Scientist: The target is a DUF2835 domain-containing protein from Alteromonadales, possibly just one domain of it: MQTEFYINLSYQQMLPYYQGSLQHVEVRDRLGRVLHIHARHFRSYFSPSGIQGLFRIQLSENGEFLSLQRISS

The starting binder is a nanobody: QVQLQESGGGLVQAGGSLKLSCTASGLTFSSYAMGWFRQIARKKREFVASISGGGGSTNYLDSVKGRFIISRDDAKNTLYLQMNSLKPEDTAVYYCAAARDVLFTDYGKGIEYWGQGTQVTVSS

Predicted starting complex, target first:
């Protein structure tokens, strides 16, 4: 299955995820569903500007993580 | 072997309170997002509440906001649900759930482990 969500975290808001004191990023998709996604899946998107963009997550039928991609900035 | 064991369910009058517990073994509890789901017979499991690994973020079903409080004690490997101002509509089997990578609130997607369930019955 696939869904999309928007992220807008400043550098300061991102830091706890980068440093590991918060382990899951909480996001809400366009259907109002909440996801807790382990911060390790955002590592390639950490930047001095924080994390921004529309992201697409793909899961298997059993709910296993398959991929996370930024599809627009 | 991972096990999630719920307790604290029972019969309670409307307006009353219950506190559910879920004790976890066989996993690194602090690294898991945890949740409570409930099921009325022959219906899909419904999200009730979730809490991130480390406890930094919580989320609730709109109909339980302000009445239910999810919390976790990582030293005791235990998840809690304080249920206040209970209504007959809260009657269900309550399930503990654990997910490491992704916890969807909708239909329990991404859940790696489920408990056996504990019955909560709220009489009018």
């Amino acid at each position: 299955m696939q869904t999309e969500f928007y992220i807008n975290l400043s550098y300061q808001q991102m830091l706890p995820y980068y440093q590991g004191s918060l382990q899951h990023v909480e996001v809400r998709d366009r259907l109002g569903r909440v996801l807790h996604i382990h911060a390790r899946h955002f590592r390639s998107y950490f930047s001095p500007s924080g994390i921004q963009g529309l992201f697409r997550i793909q899961l298997s039928e059993n709910g296993e993580f398959l991929s996370l991609q930024r599809i627009s900035s | 072997q991972v096990q999630l064991q719920e307790s604290g369910g029972g019969l309670v009058q409307a307006g009353g309170s219950l506190k559910l517990s879920c004790t976890a073994s066989g996993l690194t509890f602090s690294s898991y997002a945890m949740g409570w789901f409930r099921q009325i017979a022959r219906k899909k499991r419904e999200f009730v509440a979730s809490i991130s690994g480390g406890g930094g973020s919580t989320n609730y079903l709109d109909s339980v906001k302000g009445r239910f409080i999810i919390s976790r004690d990582d030293a005791k490997n235990t998840l809690y649900l304080q249920m206040n101002s209970l209504k007959p509509e809260d009657t269900a089997v309550y399930y503990c759930a654990a997910a490491r990578d992704v916890l969807f609130t909708d239909y329990g997607k991404g859940i790696e482990y489920w408990g056996q369930g504990t019955q909560v019955t709220v009489s009018s």

Which site are we considering?

Colleague: Mainly the target's strands around His24 and from Arg33 to His38, with helical Arg40 and His41 and the stretch from Ile57 to Phe65. Numbering is sequential along each chain, with no antibody scheme. Every structure and outcome here is computed, and none has been checked by experiment. Each step is compared with the reference, the best design so far, which initially is the starting nanobody.

Scientist: Step one makes D101T, V102L and F104Y in the binder's CDR3. What do the old residues touch?

Colleague: We can't say, because the starting nanobody has no reliable placement on the target. Predicted binding is weaker. The variant is equally unplaced, so contacts offer no explanation.

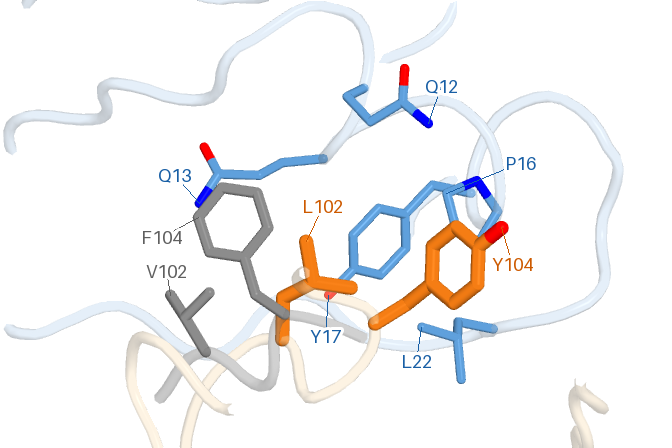
F104Y and V102L are overlaid near the target's Gln12, Pro16 and Tyr17, with old side chains gray, new ones orange and target residues blue. In every panel, a dashed line is a polar contact in that particular model; a bond that most other predictions lack is treated as absent in the text.

Scientist: What about A33H in CDR1 with D101P?

Colleague: Again the old residues have no known partners. Predicted affinity falls, and the binding position stays uncertain. Proline restricts the backbone and removes its NH, but its effect can't be separated from the histidine's.

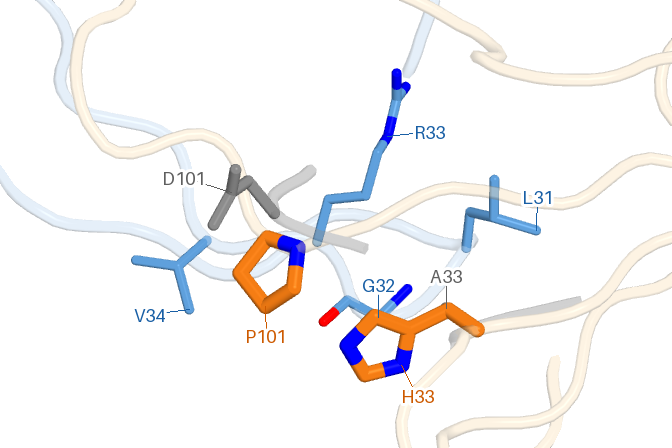
D101P and A33H are overlaid near the target's Leu31, Arg33 and Val34.

Scientist: Step three combines S52A and G53S in CDR2 with L103Y in CDR3, all without known contacts. What happens?

Colleague: Predicted affinity rises, and this becomes the reference. A defined pose appears, with the binder's Tyr103 against the target's His24 and His36 and its backbone hydrogen-bonded to that of His36. The new Ala52 and Ser53 only graze the target's Gln23. An aromatic ring suits histidine neighbours, so tyrosine may be the main contributor, though it isn't tested alone.

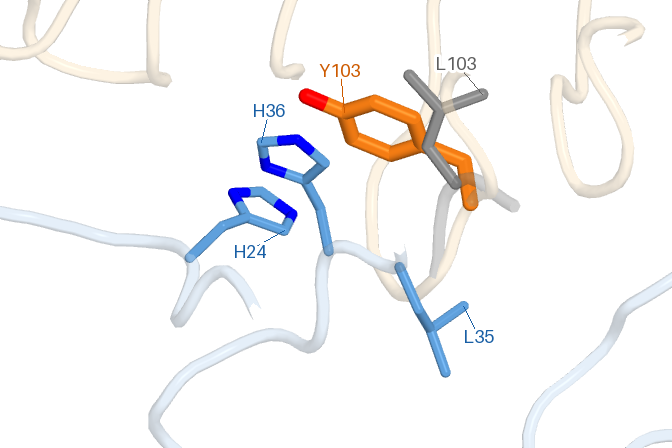
L103Y is shown with the target's His24, Leu35 and His36.

Scientist: And N59R with Y103H?

Colleague: The binder's Asn59 brushes the target's Glu26 and His36, while Tyr103 has the histidine contacts just described. Predicted binding is much weaker, and the pose becomes unreliable. A smaller, more polar ring may cover the histidines poorly, or the bulky arginine may interfere.

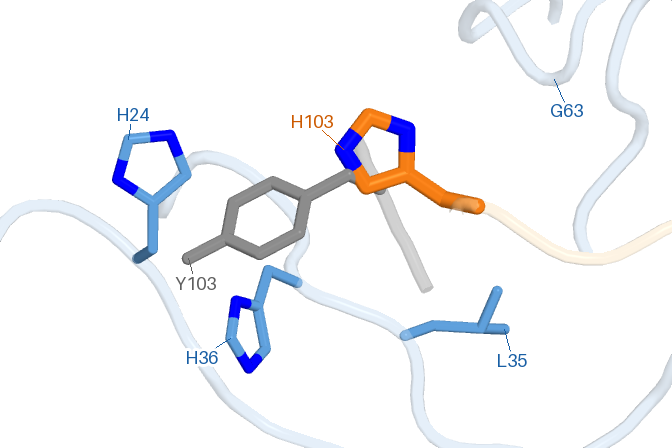
Y103H is shown with the target's His24, Leu35 and His36.

Scientist: Step five pairs M34T with Y103I.

Colleague: The binder's Met34 has no lasting target contact, and its Tyr103 rests on the histidine pair. Predicted affinity falls sharply, leaving no trustworthy pose. Branched isoleucine lacks a flat ring face. Position 34 also usually points into a nanobody's core, so threonine could disturb the CDR1 loop.

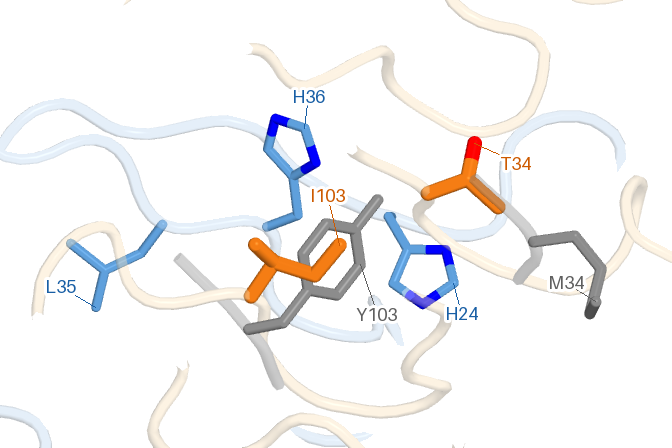
Y103I and M34T are shown with the target's His24, Leu35 and His36.

Scientist: How do D106Q, K109F and G110D fare, further along CDR3?

Colleague: The binder's Asp106 lies against the target's Arg33. Its Lys109 touches the target's Met1 and hydrogen-bonds to the Glu61 backbone, and its Gly110 skims the target's Asn62 and Gly63. Predicted binding is far weaker, with no settled placement. Phenylalanine can't supply lysine's side-chain hydrogen bond, and aspartate adds negative charge near the target's Glu61. Either could contribute.

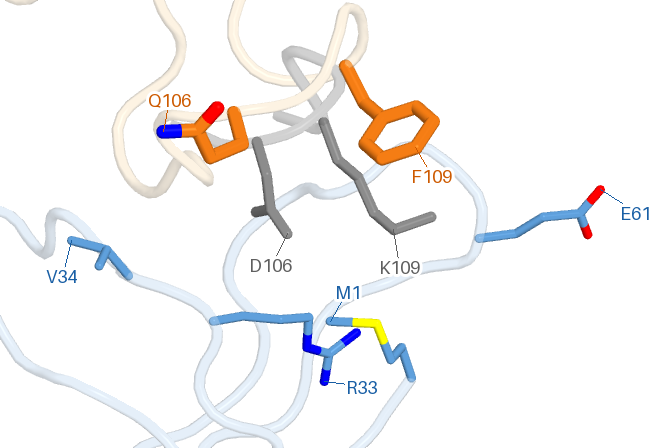
D106Q and K109F are shown with the target's Met1, Arg33 and Glu61.

Scientist: Step seven brings T105Q and I111Y.

Colleague: The binder's Thr105 hydrogen-bonds to the backbone of the target's Val34, through both backbone and side chain, and touches His36. The binder's Ile111 has no steady partner. Predicted binding is stronger, so both mutations enter the reference.

Gln105 keeps the backbone pairing, leans on Val34 and hydrogen-bonds to His36, while Tyr111 stays clear of the target. The binder's Lys109 gains contact with the target's Gly63, and its Asp106 leaves the target's Arg33. Glutamine's longer polar reach plausibly helps, although tyrosine might shape the loop indirectly.

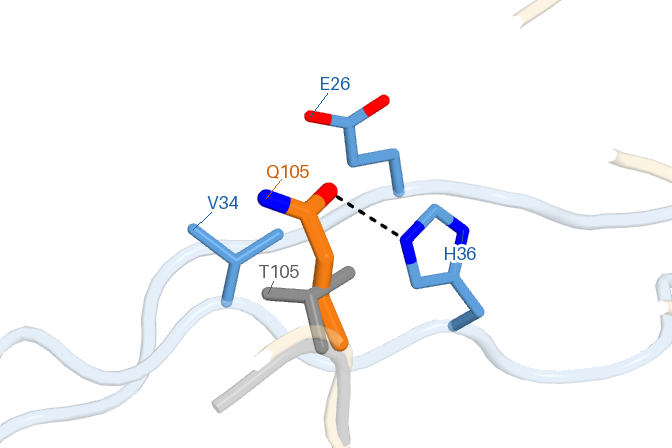
T105Q is shown with the target's Glu26, Val34 and His36.

Scientist: What comes of F104V and Y107S?

Colleague: The binder's Phe104 nestles among the target's Met1, Arg33, Leu35 and Leu59, and its Tyr107 also rests on Arg33. Predicted affinity is about unchanged, so the reference stays. Val104 makes only glancing contacts and Ser107 no steady ones. The binder's Val102 also loses the target's Leu35, and its Lys109 loses the bond to Glu61. The contacts don't explain why so much loss is tolerated.

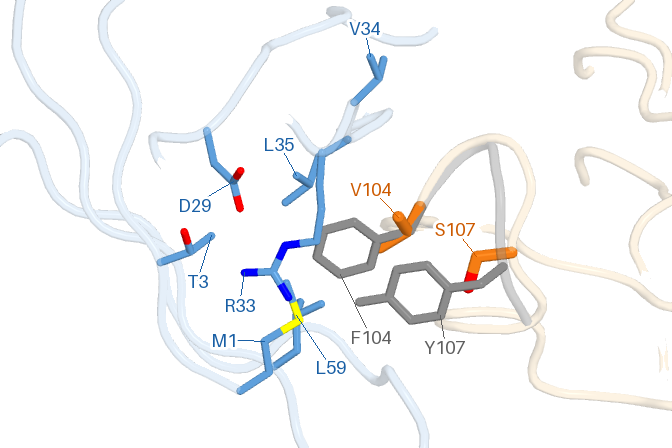
F104V and Y107S are shown with the target's Met1, Arg33, Leu35 and Leu59.

Scientist: Step nine is D101Y with Y103L.

Colleague: The binder's Asp101 pairs its backbone with the target's His38, forms a salt bridge with Arg40, and both touches and hydrogen-bonds to His41. Tyr103 still sits on the target's His24 and His36. Predicted affinity falls steeply, and no dependable pose remains. Losing the acid and that ring together probably removes two neighbouring anchors.

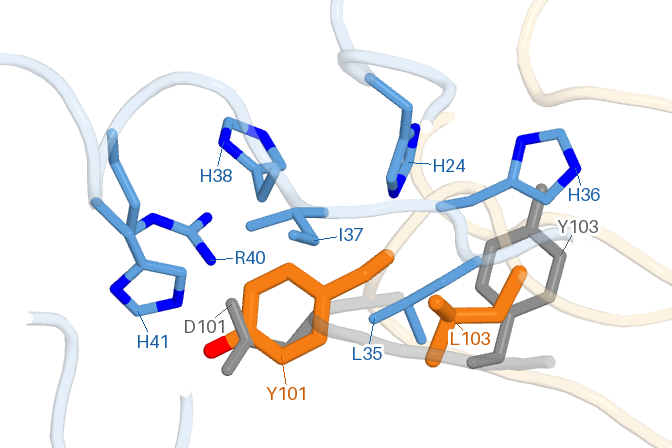
D101Y and Y103L are overlaid with the target's His24, His36, Arg40 and His41.

Scientist: And D101Y with K109V?

Colleague: The binder's Asp101 holds the target's Arg40 and His41, while its Lys109 reaches the target's Met1, Gly63 and Glu61 backbone. Predicted binding is much weaker, with the placement in doubt. Keeping Tyr103 isn't enough. The missing salt bridge is a shared suspect with step nine, but valine also gives up lysine's reach.

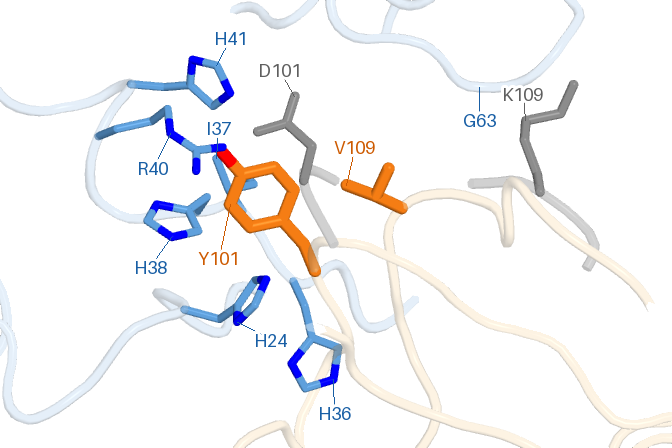
D101Y and K109V are overlaid with the target's His38, Arg40, His41 and Gly63.

Scientist: Step eleven has F104N, Y107Q and G110S.

Colleague: The binder's Phe104 covers the patch around the target's Leu35 and Leu59, its Tyr107 meets the target's Arg33, and its Gly110 skims the Asn62 loop. Predicted affinity falls a long way, and the pose is unresolved. Since valine and serine are tolerated at 104 and 107, lost bulk alone is an unlikely cause. Polar asparagine may suit the greasy patch badly, or the loop may need glycine's flexibility.

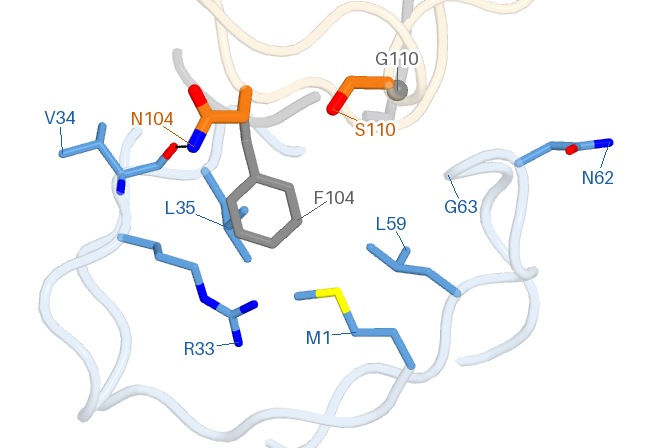
F104N and G110S are shown with the target's Leu35, Leu59, Asn62 and Gly63.

Scientist: What about Y103I alongside Q105S?

Colleague: The binder's Tyr103 and Gln105 both engage the target's His36, and they also touch its His24 and Val34, respectively. Predicted binding is far weaker, without a credible pose. Isoleucine again removes the ring, and serine is probably too short to replace glutamine, so His36 may lose both partners.

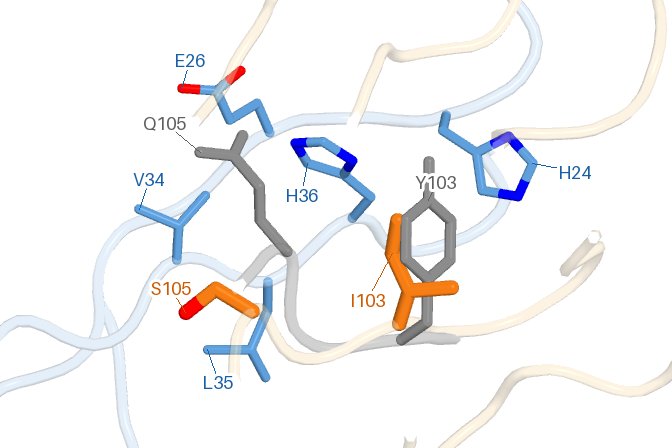
Y103I and Q105S are shown with the target's His24, Val34 and His36.

Scientist: Step thirteen makes Q105R and Y107M.

Colleague: The binder's Gln105 bonds to the target's Val34 and His36, and its Tyr107 lies on the target's Arg33. Predicted affinity rises, making this the reference. Arg105 retains the backbone pairing and lies along Val34 and His36, while Met107 takes over the Arg33 contact. Long, flexible side chains may fit this surface well. Still, Arg105 approaches the target's Arg28, a like charge, so the contacts explain the gain only partly.

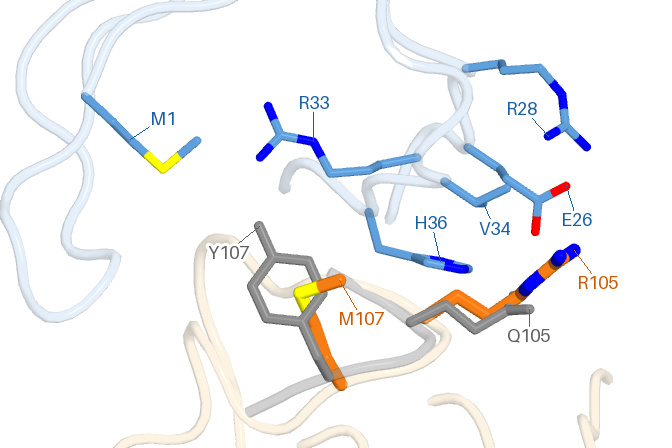
Q105R and Y107M are shown with the target's Arg28, Arg33, Val34 and His36.

Scientist: Then S31D, S53R and G110R, spread across the three CDRs?

Colleague: The binder's Ser31 grazes the target's Gln23, to which its Ser53 now hydrogen-bonds. Its Gly110 lightly meets the target's Asn62 and Gly63. Predicted binding is much weaker, and the placement becomes uncertain. Arginine may crowd either spot where a small residue sits, though the aspartate can't be ruled out.

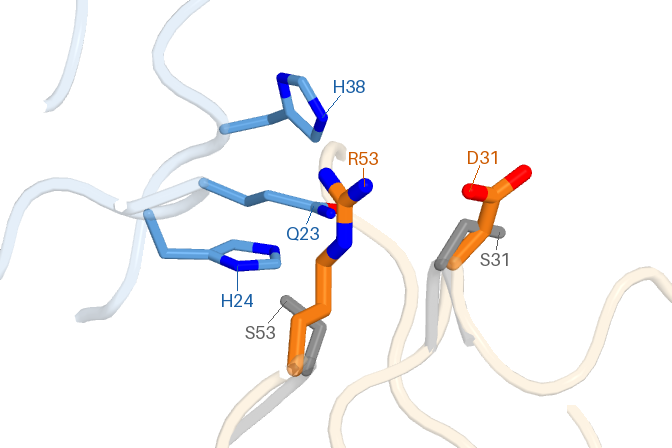
S53R and S31D are overlaid with the target's Gln23, His24 and His38.

Scientist: Step fifteen pairs V102F with R105W.

Colleague: The binder's Val102 tucks against the target's Ile37, Ile57, Leu59 and Phe65, and its Arg105 runs along the target's Val34 and His36. Predicted affinity falls heavily, with no convincing pose. Phenylalanine may overfill a hydrophobic space that suits valine, or rigid tryptophan may fit poorly at 105.

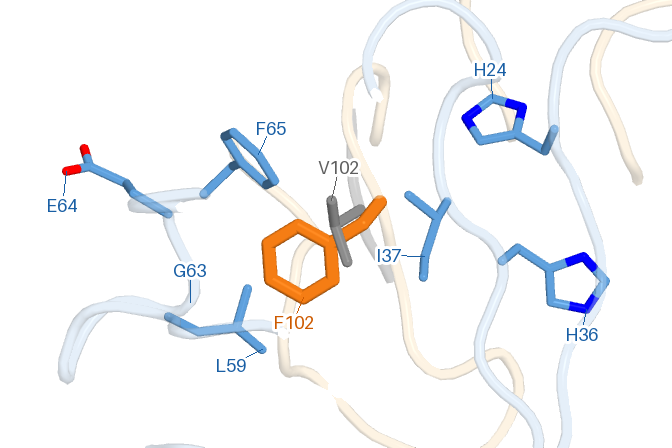
V102F is shown with the target's Ile37, Leu59 and Phe65.

Scientist: What do M107H and G110H do?

Colleague: The binder's Met107 rests on the target's Arg33, and its Gly110 just reaches the target's Asn62 and Gly63. Predicted binding is far weaker, and the nanobody can't be placed reliably. Position 107 has accepted quite different side chains, which makes replacing the glycine the likelier cause, though that isn't isolated.

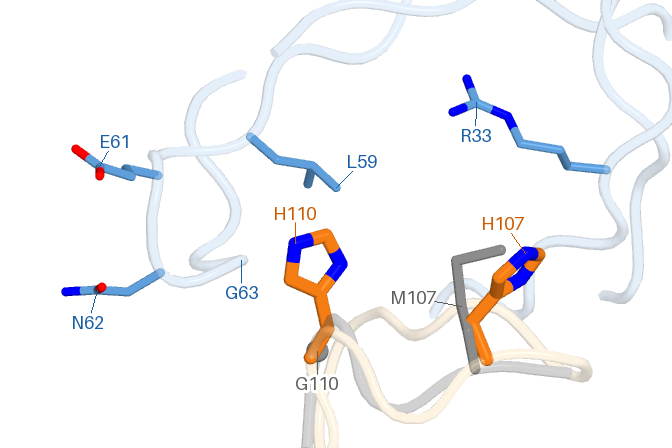
G110H and M107H are shown with the target's Arg33, Asn62 and Gly63.

Scientist: Step seventeen is Y103W and R105K.

Colleague: The binder's Tyr103 covers the target's His24 and His36, while its Arg105 touches the target's Val34 and His36, close to Arg28. Predicted affinity holds roughly level, and the reference stands. Trp103 reproduces tyrosine's contacts, consistent with a preference for a large aromatic ring. Lys105 keeps the Val34 contacts but gives up both the His36 contact and the close approach to Arg28, changes that may offset each other.

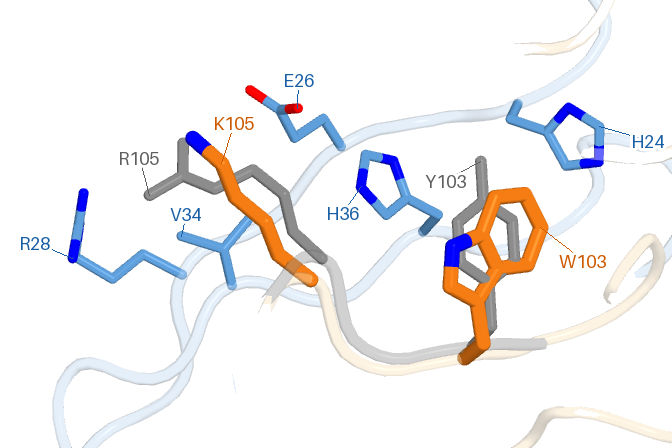
Y103W and R105K are shown with the target's His24, Arg28, Val34 and His36.

Scientist: And D101E with G110P?

Colleague: The binder's Asp101 engages the target's His38, Arg40 and His41, and its Gly110 sits lightly by the target's Asn62 and Gly63. Predicted affinity falls markedly, leaving the pose undefined. Glutamate keeps the charge but may overshoot its partners, while proline could force a different loop shape.

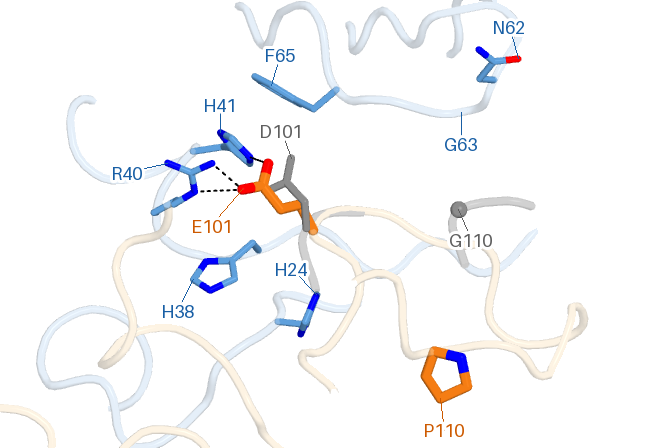
D101E and G110P are shown with the target's Arg40, His41, Asn62 and Gly63.

Scientist: Step nineteen combines S53G, D101E and Y103L.

Colleague: The binder's Ser53 bonds to the target's Gln23, its Asp101 to Arg40 and His41, and its Tyr103 covers His24 and His36. Predicted binding is much weaker, with no secure placement. Two mutations undo parts of step three, so this can't establish whether glutamate alone is harmful.

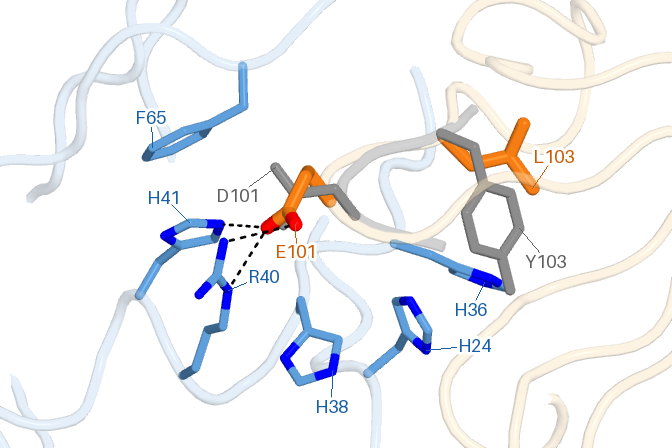
D101E and Y103L are shown with the target's His24, His36, Arg40 and His41.

Scientist: Which design is best overall?

Colleague: The reference from step thirteen: QVQLQESGGGLVQAGGSLKLSCTASGLTFSSYAMGWFRQIARKKREFVASIASGGGSTNYLDSVKGRFIISRDDAKNTLYLQMNSLKPEDTAVYYCAAARDVYFRDMGKGYEYWGQGTQVTVSS

Relative to the start, it carries S52A, G53S, L103Y, T105R, Y107M and I111Y. Its predicted binding is far stronger, though the modelled interface is only moderately confident.

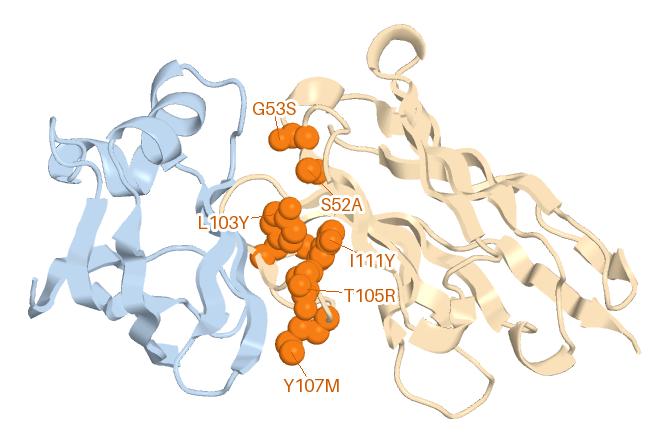
The whole final complex has the target in pale blue and the binder in pale orange, with side chains that differ from the start as orange spheres.

Scientist: So what does this target want from a binder?

Colleague: The predictions favor a CDR3 laid along the target's strand, with binder positions 101, 103 and 105 pairing backbones with the target's His38, His36 and Val34. The backbone of the binder's Arg100 adds a bond to the target's His24.

For side chains, they favor aspartate at 101 facing the target's Arg40 and His41, compact valine at 102 in the hydrophobic cluster, and tyrosine or tryptophan at 103 over the histidine pair. Position 104 appears to suit a hydrophobic residue, and 105 a long, flexible, polar one such as arginine or lysine. Position 107 is more forgiving, with methionine in the best design. Around the edges, they favor the binder's Ser53 by the target's Gln23, its Lys109 by the Glu61 backbone, and glycine at 110.

They disfavor replacing Asp101 or Gly110, smaller or aliphatic residues at 103, asparagine at 104, and bulky rings at 102 and 105. Every step changes several residues at once, so these preferences are inferred from patterns across the variants.